# Mutating an antibody Fv against a molybdopterin synthase subunit

The target is the molybdopterin synthase sulfur carrier subunit from Flavobacterium.

Target sequence (residues unprefixed): MTIQIFGNLNDVVNKPFAVTYPVSVGAFKAILLQHFPELRSMSFQIAIDRQMNEDETLLLTENNEIALLPPFSGG

Starting Fv (heavy chain H: and light chain L:, each numbered sequentially): VH: EVQLVESGGGLVQPGRSLRLSCAASGFTGSRTYRHWVRQVPGKGLEWVSGIDVKLGFVGYVKSVKGRFTISRDNAKNSLYLQMNSLRAEDTALYYCVKEDYDEETGRLSASWGQGTLVTVSS VL: DIQMTQSPSTLSASVGDRVTITCRASQSVYDELAWYQQKPGKAPKFLIYKASNLDRGTPSRFSGSGDGTEFSLTISSLQPDDFATYYCLESESSEPTFGQGTKVEIK

Predicted structure:
Amino acid sequence: MTIQIFGNLNDVVNKPFAVTYPVSVGAFKAILLQHFPELRSMSFQIAIDRQMNEDETLLLTENNEIALLPPFSGG
Amino acid sequence: EVQLVESGGGLVQPGRSLRLSCAASGFTGSRTYRHWVRQVPGKGLEWVSGIDVKLGFVGYVKSVKGRFTISRDNAKNSLYLQMNSLRAEDTALYYCVKEDYDEETGRLSASWGQGTLVTVSS
Amino acid sequence: DIQMTQSPSTLSASVGDRVTITCRASQSVYDELAWYQQKPGKAPKFLIYKASNLDRGTPSRFSGSGDGTEFSLTISSLQPDDFATYYCLESESSEPTFGQGTKVEIK
Repeated sequence: MTIQIFGNLNDVVNKPFAVTYPVSVGAFKAILLQHFPELRSMSFQIAIDRQMNEDETLLLTENNEIALLPPFSGG
Repeated sequence: EVQLVESGGGLVQPGRSLRLSCAASGFTGSRTYRHWVRQVPGKGLEWVSGIDVKLGFVGYVKSVKGRFTISRDNAKNSLYLQMNSLRAEDTALYYCVKEDYDEETGRLSASWGQGTLVTVSS
Repeated sequence: DIQMTQSPSTLSASVGDRVTITCRASQSVYDELAWYQQKPGKAPKFLIYKASNLDRGTPSRFSGSGDGTEFSLTISSLQPDDFATYYCLESESSEPTFGQGTKVEIK
């Protein structure tokens, strides 16, 4: 399973990191911020299976497509 | 210049469906976002749904999730909103919006259509 | 969910006045804040993106400032064309949220 990184987020999320599934979206974000602390000061969104997601309790599995995106609307 | 033409609005009973369409011309950015925004006459604005045209990522406001579906036809440069299980609170003027982001300059532009009226009433 | 609160709800002003409208977010939206102008019977007009960048068609008397949770739109010298309702919009979240609007009226 590949986590897709878009736009300027590639400048920060620039090395592999391990995730054990299943995992909640909230826990996934915590792991991400541990590996890439610079993200705490950046605006980004998470899409699950090509749908933007705000539900941190949603459970992710190996079958989900995960994407990190700059803000959905630029302004 | 970007021009947006909405269609498909009308009067329908609760529980029924409508499909809104928006044809767009012009493309000026590296990334294009399309949105539906609604406004009850005399009231404020509410974002309803959006799509990243190139990559197909979609989003919805909570009140329409599971009932509305945004889609596009890139060949026709057209945006759609399928609205199922309509409720009285969905009554509004629905605008289609096109945002073009130029990654080289960082410049954002946004264009709005004239709106199409949806009335959901017994 | 992010709540956006504009103040004041209505503002009475005269041509030539300096006008400031504020927008407060319930949590940080970084600089992901836009401003729109809307006149009755018309679609909203895009004014400012990323808190402070003027859209190409926005007169230079408009300026935006702020980041995080507090944002302002200022009109340095109000003109007759500026009597309208103004909306802020946050786009930090995946469900962008408009403020409730500020109506700028002639005094």

Every structure and binding outcome here is computed, with none measured in an experiment.

## 1. L:Tyr30Glu

L:Tyr30Glu leaves predicted binding about the same. The CDR-L1 tyrosine hydrogen-bonds to the Arg40 backbone and lies against Ser41, Met42 and Ser43, whereas glutamate only grazes the two serines. Those tyrosine contacts seem to be worth little, and the starting design remains the incumbent.

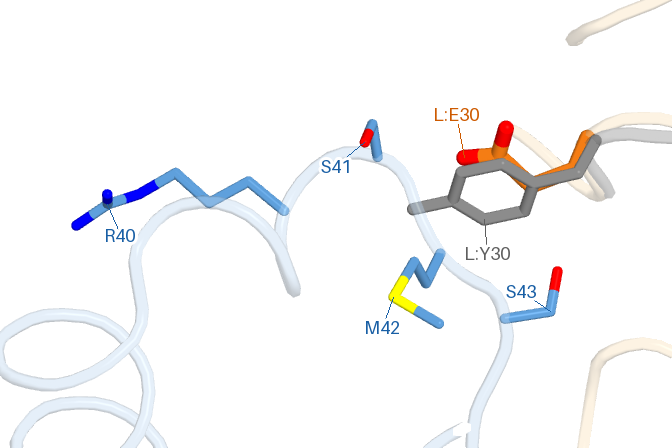
L:Tyr30Glu beside Arg40, Ser41, Met42 and Ser43, with the old side chain gray, the new one orange and target residues blue. Only one of the repeated predictions is pictured each time, with dashes for its possible hydrogen bonds; some don't hold up in repeat predictions, and the text doesn't count them.

## 2. H:Phe57Gly

H:Phe57Gly is predicted to impair binding severely. This CDR-H2 ring covers a largely nonpolar patch formed by Phe6, Ala47, Arg50, Ala67 and Leu69. With glycine, no reliable binding mode emerges, probably because nothing is left to bury that surface. The phenylalanine stays.

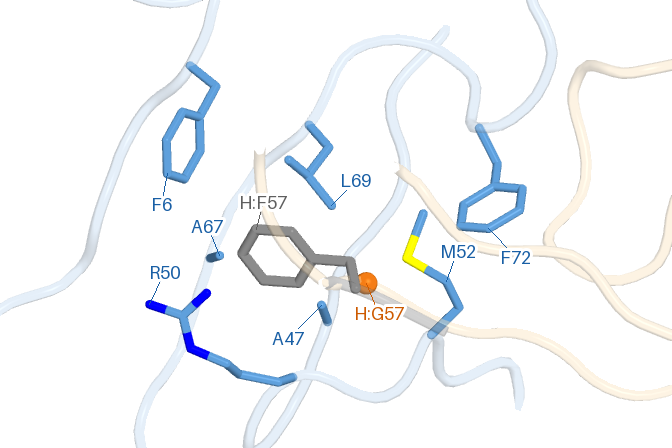
H:Phe57Gly overlaid on the incumbent's pose, near Phe6, Ala47, Arg50, Ala67 and Leu69.

## 3. L:Leu89Gln and L:Ser94Arg

Combining L:Leu89Gln with L:Ser94Arg in CDR-L3 gives a far poorer predicted binder. L:Leu89 only brushes Gly75, but L:Ser94 nestles against Met52 and Glu54, hydrogen-bonding to the latter through both backbone and side chain. The candidate cannot be placed with confidence and is dropped. The serine has more to lose, although the pair cannot assign blame.

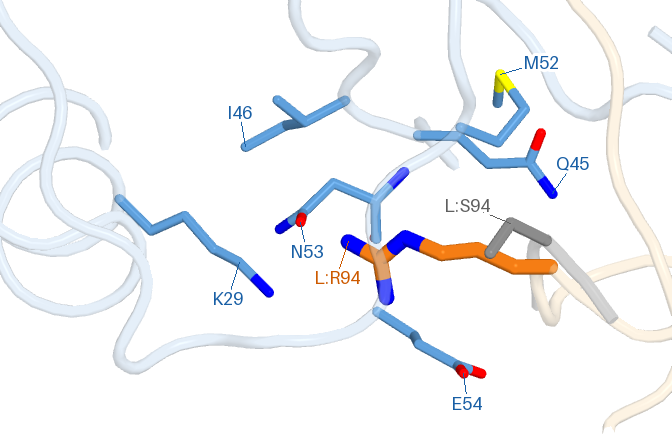
L:Ser94Arg with Gln45, Met52, Asn53 and Glu54.

## 4. H:Leu108Ile

H:Leu108Ile is computed to be roughly neutral. In CDR-H3, leucine rests on Gly74 of the target's C-terminal tail, while isoleucine just reaches Ser73. Elsewhere, L:Ser94 loses touch with Met52, and L:Glu95 approaches the like-charged Glu54. These shifts appear to matter little, and the incumbent stands.

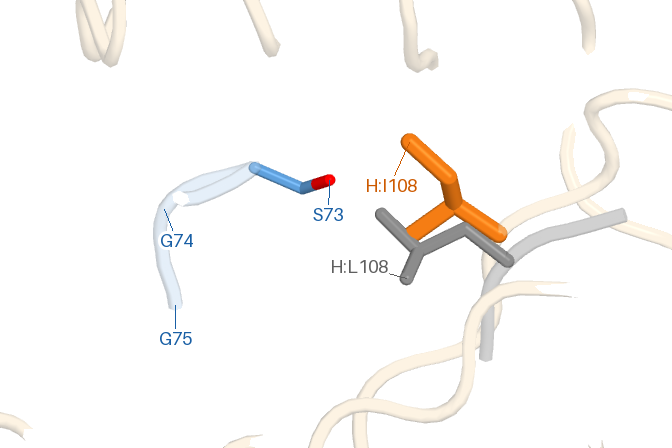
H:Leu108Ile beside Ser73, Gly74 and Gly75.

## 5. H:Phe57Ile and L:Glu32Arg

Together, H:Phe57Ile and L:Glu32Arg are expected to enhance affinity. Isoleucine keeps Ala47, Arg50 and Leu69, trading Phe6 and Ala67 for Gln51 and Met52, so the patch apparently accepts an aliphatic side chain. In CDR-L1, arginine retains the glutamate's contact with Pro71 and adds a hydrogen bond to the Ser73 backbone. Either mutation could supply the gain, and both enter the incumbent.

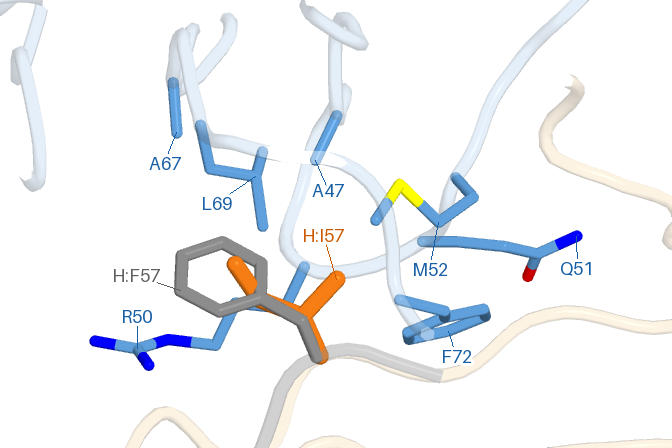
H:Phe57Ile among Ala47, Arg50, Gln51, Met52 and Leu69.

## 6. H:Tyr33Ser

H:Tyr33Ser makes a better predicted binder. The CDR-H1 tyrosine leans on Phe72, which serine scarcely reaches. However, H:Arg31 now hydrogen-bonds to the backbone of Pro70 and Pro71, and H:Glu99 to that of Gly74. Removing the ring plausibly lets the tail settle closer to these polar partners. The serine is carried forward.

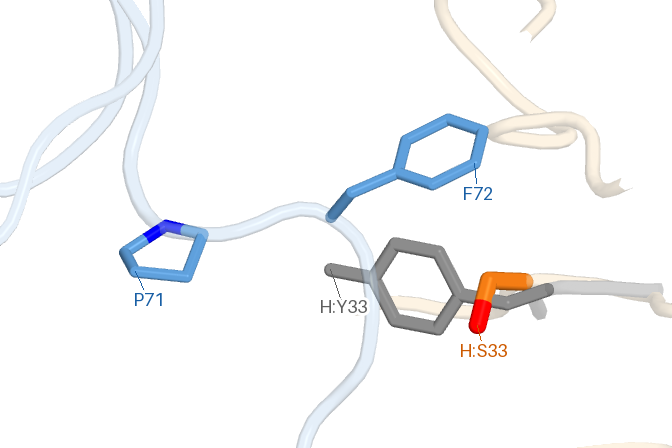
H:Tyr33Ser next to Pro71 and Phe72.

## 7. H:Leu55Ile and L:Ser93Gly

Predicted affinity is essentially unchanged by H:Leu55Ile with L:Ser93Gly. In CDR-H2, isoleucine preserves the leucine's contact with Phe6 and its backbone hydrogen bond to Arg50. In CDR-L3, glycine gives up the serine's backbone bond to Gln45. Along the tail, H:Leu108 gains contact while L:Arg32, L:Ala34 and L:Ser91 lose some. The interface seems to absorb these changes, and neither mutation is kept.

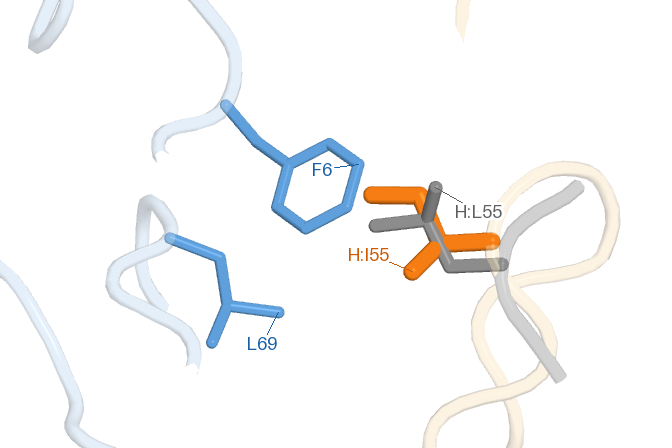
H:Leu55Ile with Phe6 and Leu69.

## 8. L:Ser94Tyr and L:Pro96Thr

The CDR-L3 pair L:Ser94Tyr and L:Pro96Thr is computed to be unfavorable. Tyrosine extends the serine's reach to Asn53 and Phe72, but forfeits the side-chain hydrogen bond to Glu54. Threonine loses the proline's faint contact with Ser73, and L:Arg32 releases the Ser73 backbone. The extra surface may not repay the lost bonds, and the candidate is set aside.

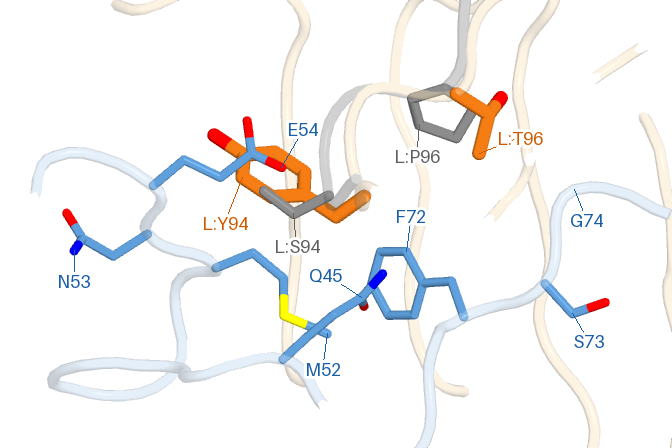
L:Ser94Tyr and L:Pro96Thr with Met52, Asn53, Glu54, Phe72 and Ser73.

## 9. L:Ser94Arg

On its own, L:Ser94Arg is expected to reduce affinity sharply. The serine's snug fit against Met52 and Glu54 gives way to an uncertain placement of the whole Fv. Arginine might seem a natural partner for Glu54, but it is probably too long for a position already this close. It could also account for the result of candidate 3. Serine is retained.

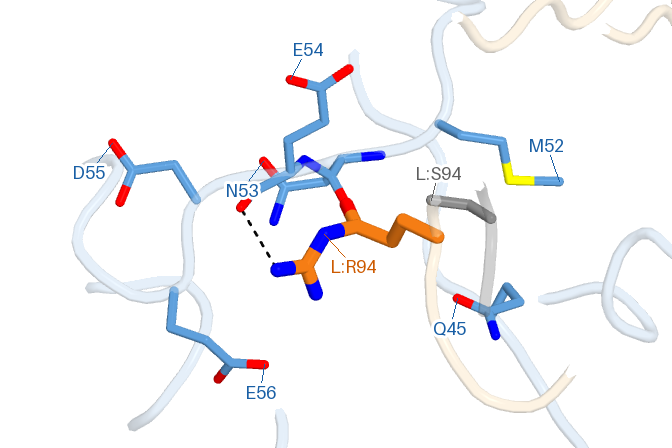
L:Ser94Arg near Gln45, Met52, Glu54, Asp55 and Glu56.

## 10. L:Tyr30Arg

L:Tyr30Arg is predicted to improve binding. In the current incumbent, the tyrosine only skims Arg40 and Ser43. Arginine hydrogen-bonds to the backbone of Arg40 and Met42 and lies along Ser41 and Met42. Its guanidinium likely suits the carbonyls exposed where this helix ends, to which the glutamate of candidate 1 could not donate. It joins the incumbent.

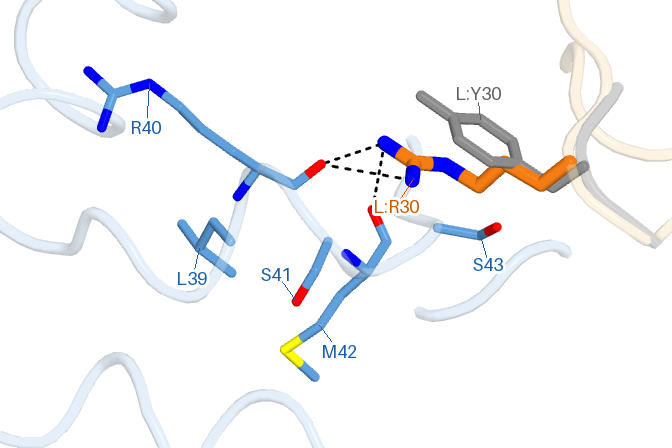
L:Tyr30Arg alongside Arg40, Ser41, Met42 and Ser43.

## 11. H:Ile57Glu and H:Val58Ile

With H:Ile57Glu and H:Val58Ile, the candidate is a much poorer predicted binder. In the incumbent, H:Ile57 covers Ala47, Arg50, Met52 and Leu69, while H:Val58 touches Gln51 and pairs its backbone with those of Arg50 and Met52. No dependable complex is modelled for the mutant, which is discarded. Burying a carboxylate is the likelier problem, even with Arg50 nearby, but the two mutations are not separated.

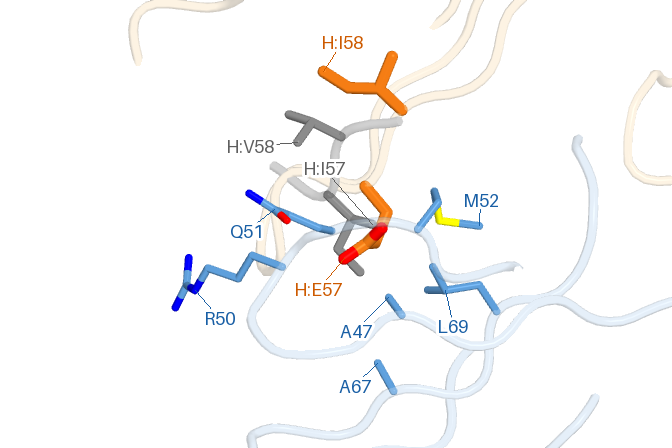
H:Ile57Glu and H:Val58Ile with Ala47, Arg50, Gln51, Met52 and Leu69.

## 12. H:Gly59Trp and L:Ser91Tyr

H:Gly59Trp plus L:Ser91Tyr is computed to be strongly unfavorable. The CDR-H2 tryptophan presses on Met52 and Phe72, which glycine hardly meets. The CDR-L3 tyrosine contacts Phe72 and Ser73 but abandons the serine's hydrogen bonds to the backbone of Ser73, Gly74 and Gly75. H:Arg31 and H:Ser33 also lose bonds to the tail, and H:His35 loses Ser73. The added bulk probably dislodges the tail, and neither ring is adopted.

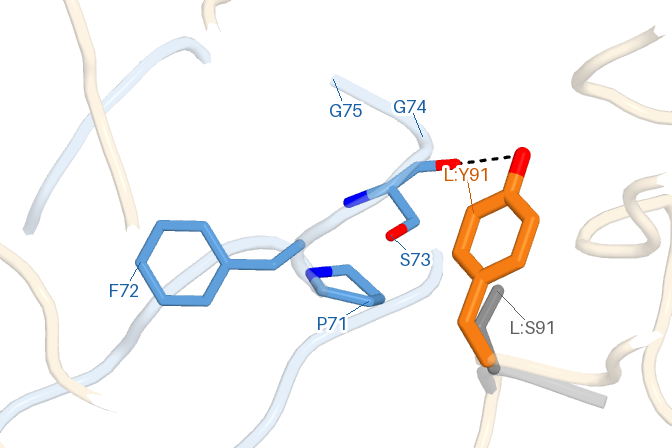
L:Ser91Tyr along the target from Pro71 to Gly75.

## 13. H:Ser30Asp and L:Pro96Tyr

Introducing H:Ser30Asp and L:Pro96Tyr is expected to enhance affinity. Neither residue at H:30, in CDR-H1, makes lasting contact with the target. At L:96, where proline just brushes Ser73, tyrosine sits against Phe72 and hydrogen-bonds to the Ser73 backbone. H:Tyr101 and L:Arg32 engage Gly74 as H:Glu99 lets go, H:Leu108 shifts to Ser73, and H:His35 leaves it. The contacts point to the tyrosine without proving it responsible, and both mutations are carried forward.

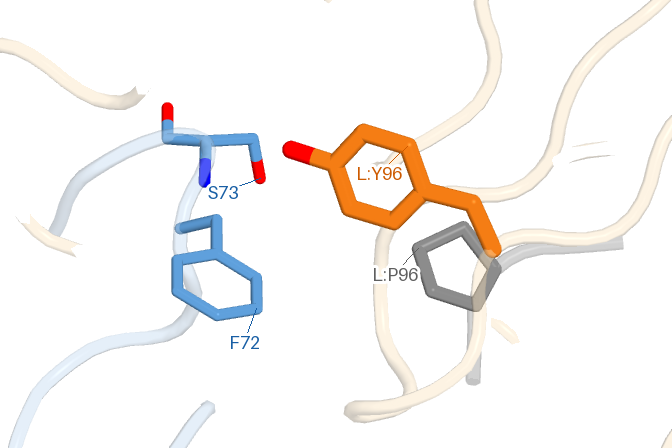
L:Pro96Tyr beside Phe72 and Ser73.

## 14. L:Tyr96Arg

L:Tyr96Arg is predicted to impair binding. Arginine hydrogen-bonds to the Phe72 backbone, but loses the tyrosine's ring contact and its bond to Ser73. H:Ser33 gains a bond to Ser73, while H:Tyr101, H:Leu108 and L:Ser91 each lose some hold on the tail. A polar group alone seems an inadequate substitute for the ring, so tyrosine stays.

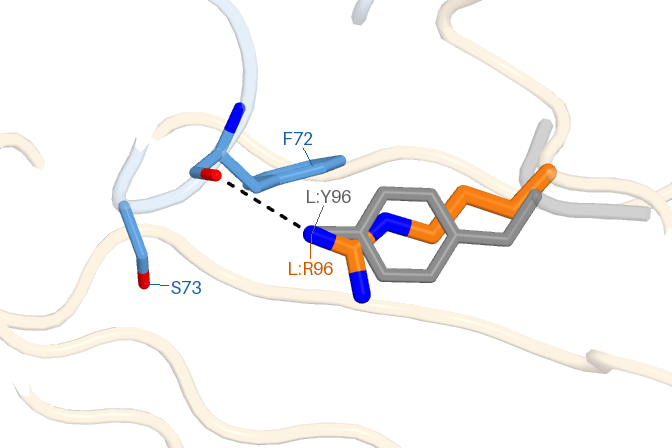
L:Tyr96Arg with Phe72 and Ser73.

## 15. L:Arg32Leu and L:Ser94Tyr

L:Arg32Leu with L:Ser94Tyr yields a poorer predicted binder. Leucine touches Pro71 but cannot replace the arginine's hydrogen bond to the Gly74 backbone. Tyrosine again spreads to Asn53 and Phe72, keeping the backbone bond to Gln45 while losing the bonds to Glu54. L:Ser91 also loses a bond to Ser73, though L:Arg30 gains one to Ser43. Trading polar contacts for nonpolar ones appears costly here, and the incumbent holds.

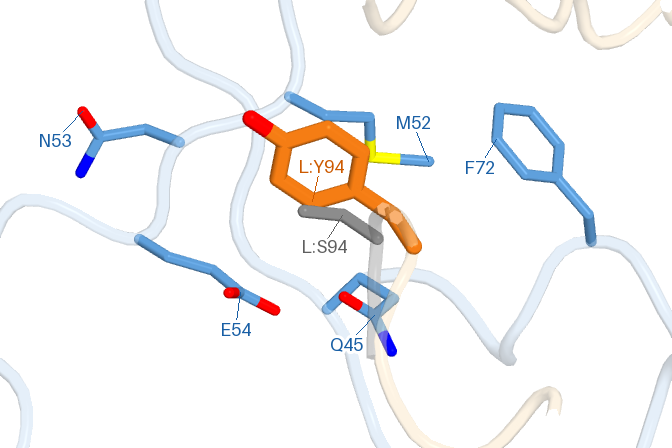
L:Ser94Tyr among Gln45, Met52, Asn53, Glu54 and Phe72.

## 16. H:Leu55Lys and L:Ser94Thr

H:Leu55Lys and L:Ser94Thr are together expected to reduce affinity greatly. The incumbent's leucine lies against Phe6, and its serine hydrogen-bonds to Gln45 and Glu54, whereas the candidate has no well-defined bound arrangement. Lysine may put charge on a nonpolar surface, or the threonine methyl may crowd a tight site. The pair cannot distinguish these possibilities, and both mutations are dropped.

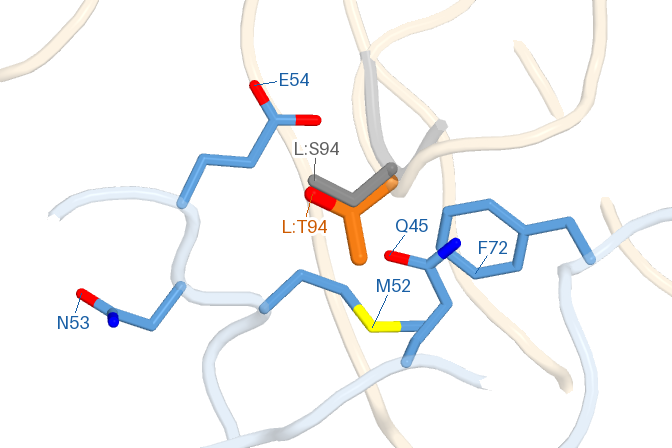
L:Ser94Thr superposed on the incumbent's pose, with Gln45, Met52 and Glu54.

## 17. H:Ile57Arg

H:Ile57Arg is computed to be highly unfavorable. Isoleucine fits among Ala47, Arg50, Met52 and Leu69, but with arginine the complex cannot be modelled reliably. Taken with the glycine and glutamate candidates, this suggests that the patch needs hydrophobic bulk and tolerates charge poorly. Isoleucine remains.

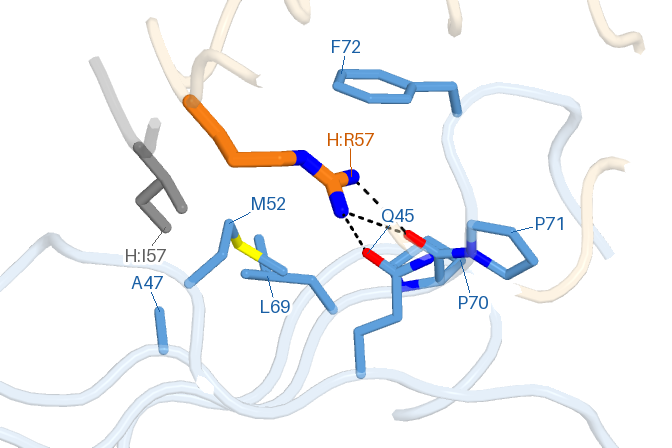
H:Ile57Arg near Gln45, Ala47, Met52, Leu69 and Phe72.

## 18. H:His35Gly and L:Tyr96Arg

Pairing H:His35Gly with L:Tyr96Arg is predicted to impair binding. The CDR-H1 histidine and the tyrosine both rest against Phe72; glycine makes no steady contact and arginine only a marginal one. H:Arg31, H:Glu99 and H:Leu108 now meet Phe72, but H:Arg31 loses its hold on Pro70 and Pro71, and L:Arg30 its bond to Met42. Since L:Tyr96Arg is unfavorable alone, the glycine's share is unclear. The incumbent is unchanged.

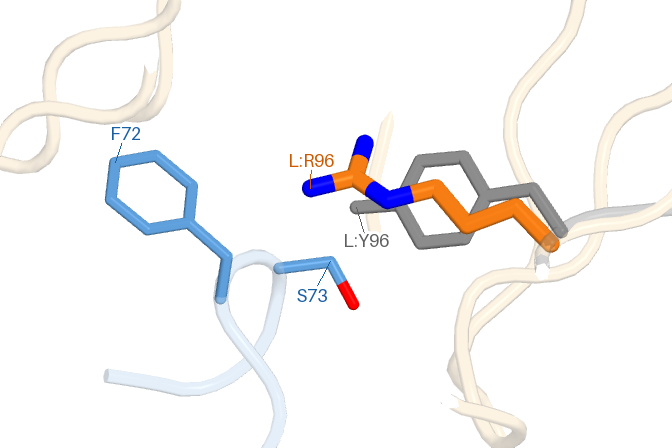
L:Tyr96Arg shown against Phe72 and Ser73.

## What the target wants

Candidate 13 is the best overall and a far better predicted binder than the start. It carries H:Ser30Asp, H:Tyr33Ser, H:Phe57Ile, L:Tyr30Arg, L:Glu32Arg and L:Pro96Tyr.

Final Fv: VH: EVQLVESGGGLVQPGRSLRLSCAASGFTGDRTSRHWVRQVPGKGLEWVSGIDVKLGIVGYVKSVKGRFTISRDNAKNSLYLQMNSLRAEDTALYYCVKEDYDEETGRLSASWGQGTLVTVSS VL: DIQMTQSPSTLSASVGDRVTITCRASQSVRDRLAWYQQKPGKAPKFLIYKASNLDRGTPSRFSGSGDGTEFSLTISSLQPDDFATYYCLESESSEYTFGQGTKVEIK

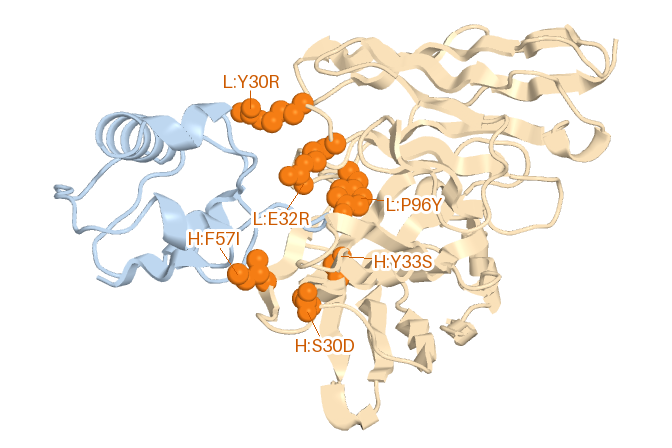
The final complex, with the target pale blue, the binder pale orange and side chains that differ from the start as orange spheres.

On the target's sheet, the predictions favor a substantial hydrophobic side chain at H:57, isoleucine or phenylalanine, over Ala47 and Leu69. Beside it, leucine or isoleucine at H:55 covers Phe6, and the H:Val58 backbone pairs with Arg50 and Met52. At Glu54, they favor the small hydroxyl side chain of L:Ser94: every replacement fares worse, although only arginine is tested alone.

The tail from Pro70 to Gly75 appears to want room and hydrogen bonds to its backbone. The favored arrangement has serines at H:33 and L:91, arginines at H:31 and L:32, and L:Tyr96 flanking Phe72 together with H:His35. At the helix end around Arg40, arginine at L:30 is preferred.

The predictions argue against glycine or charge at H:57, bulk at L:94, arginine at L:96, and large rings at H:59 and L:91 together. More contact surface does not seem to help when it displaces the hydrogen bonds to the tail or to Glu54.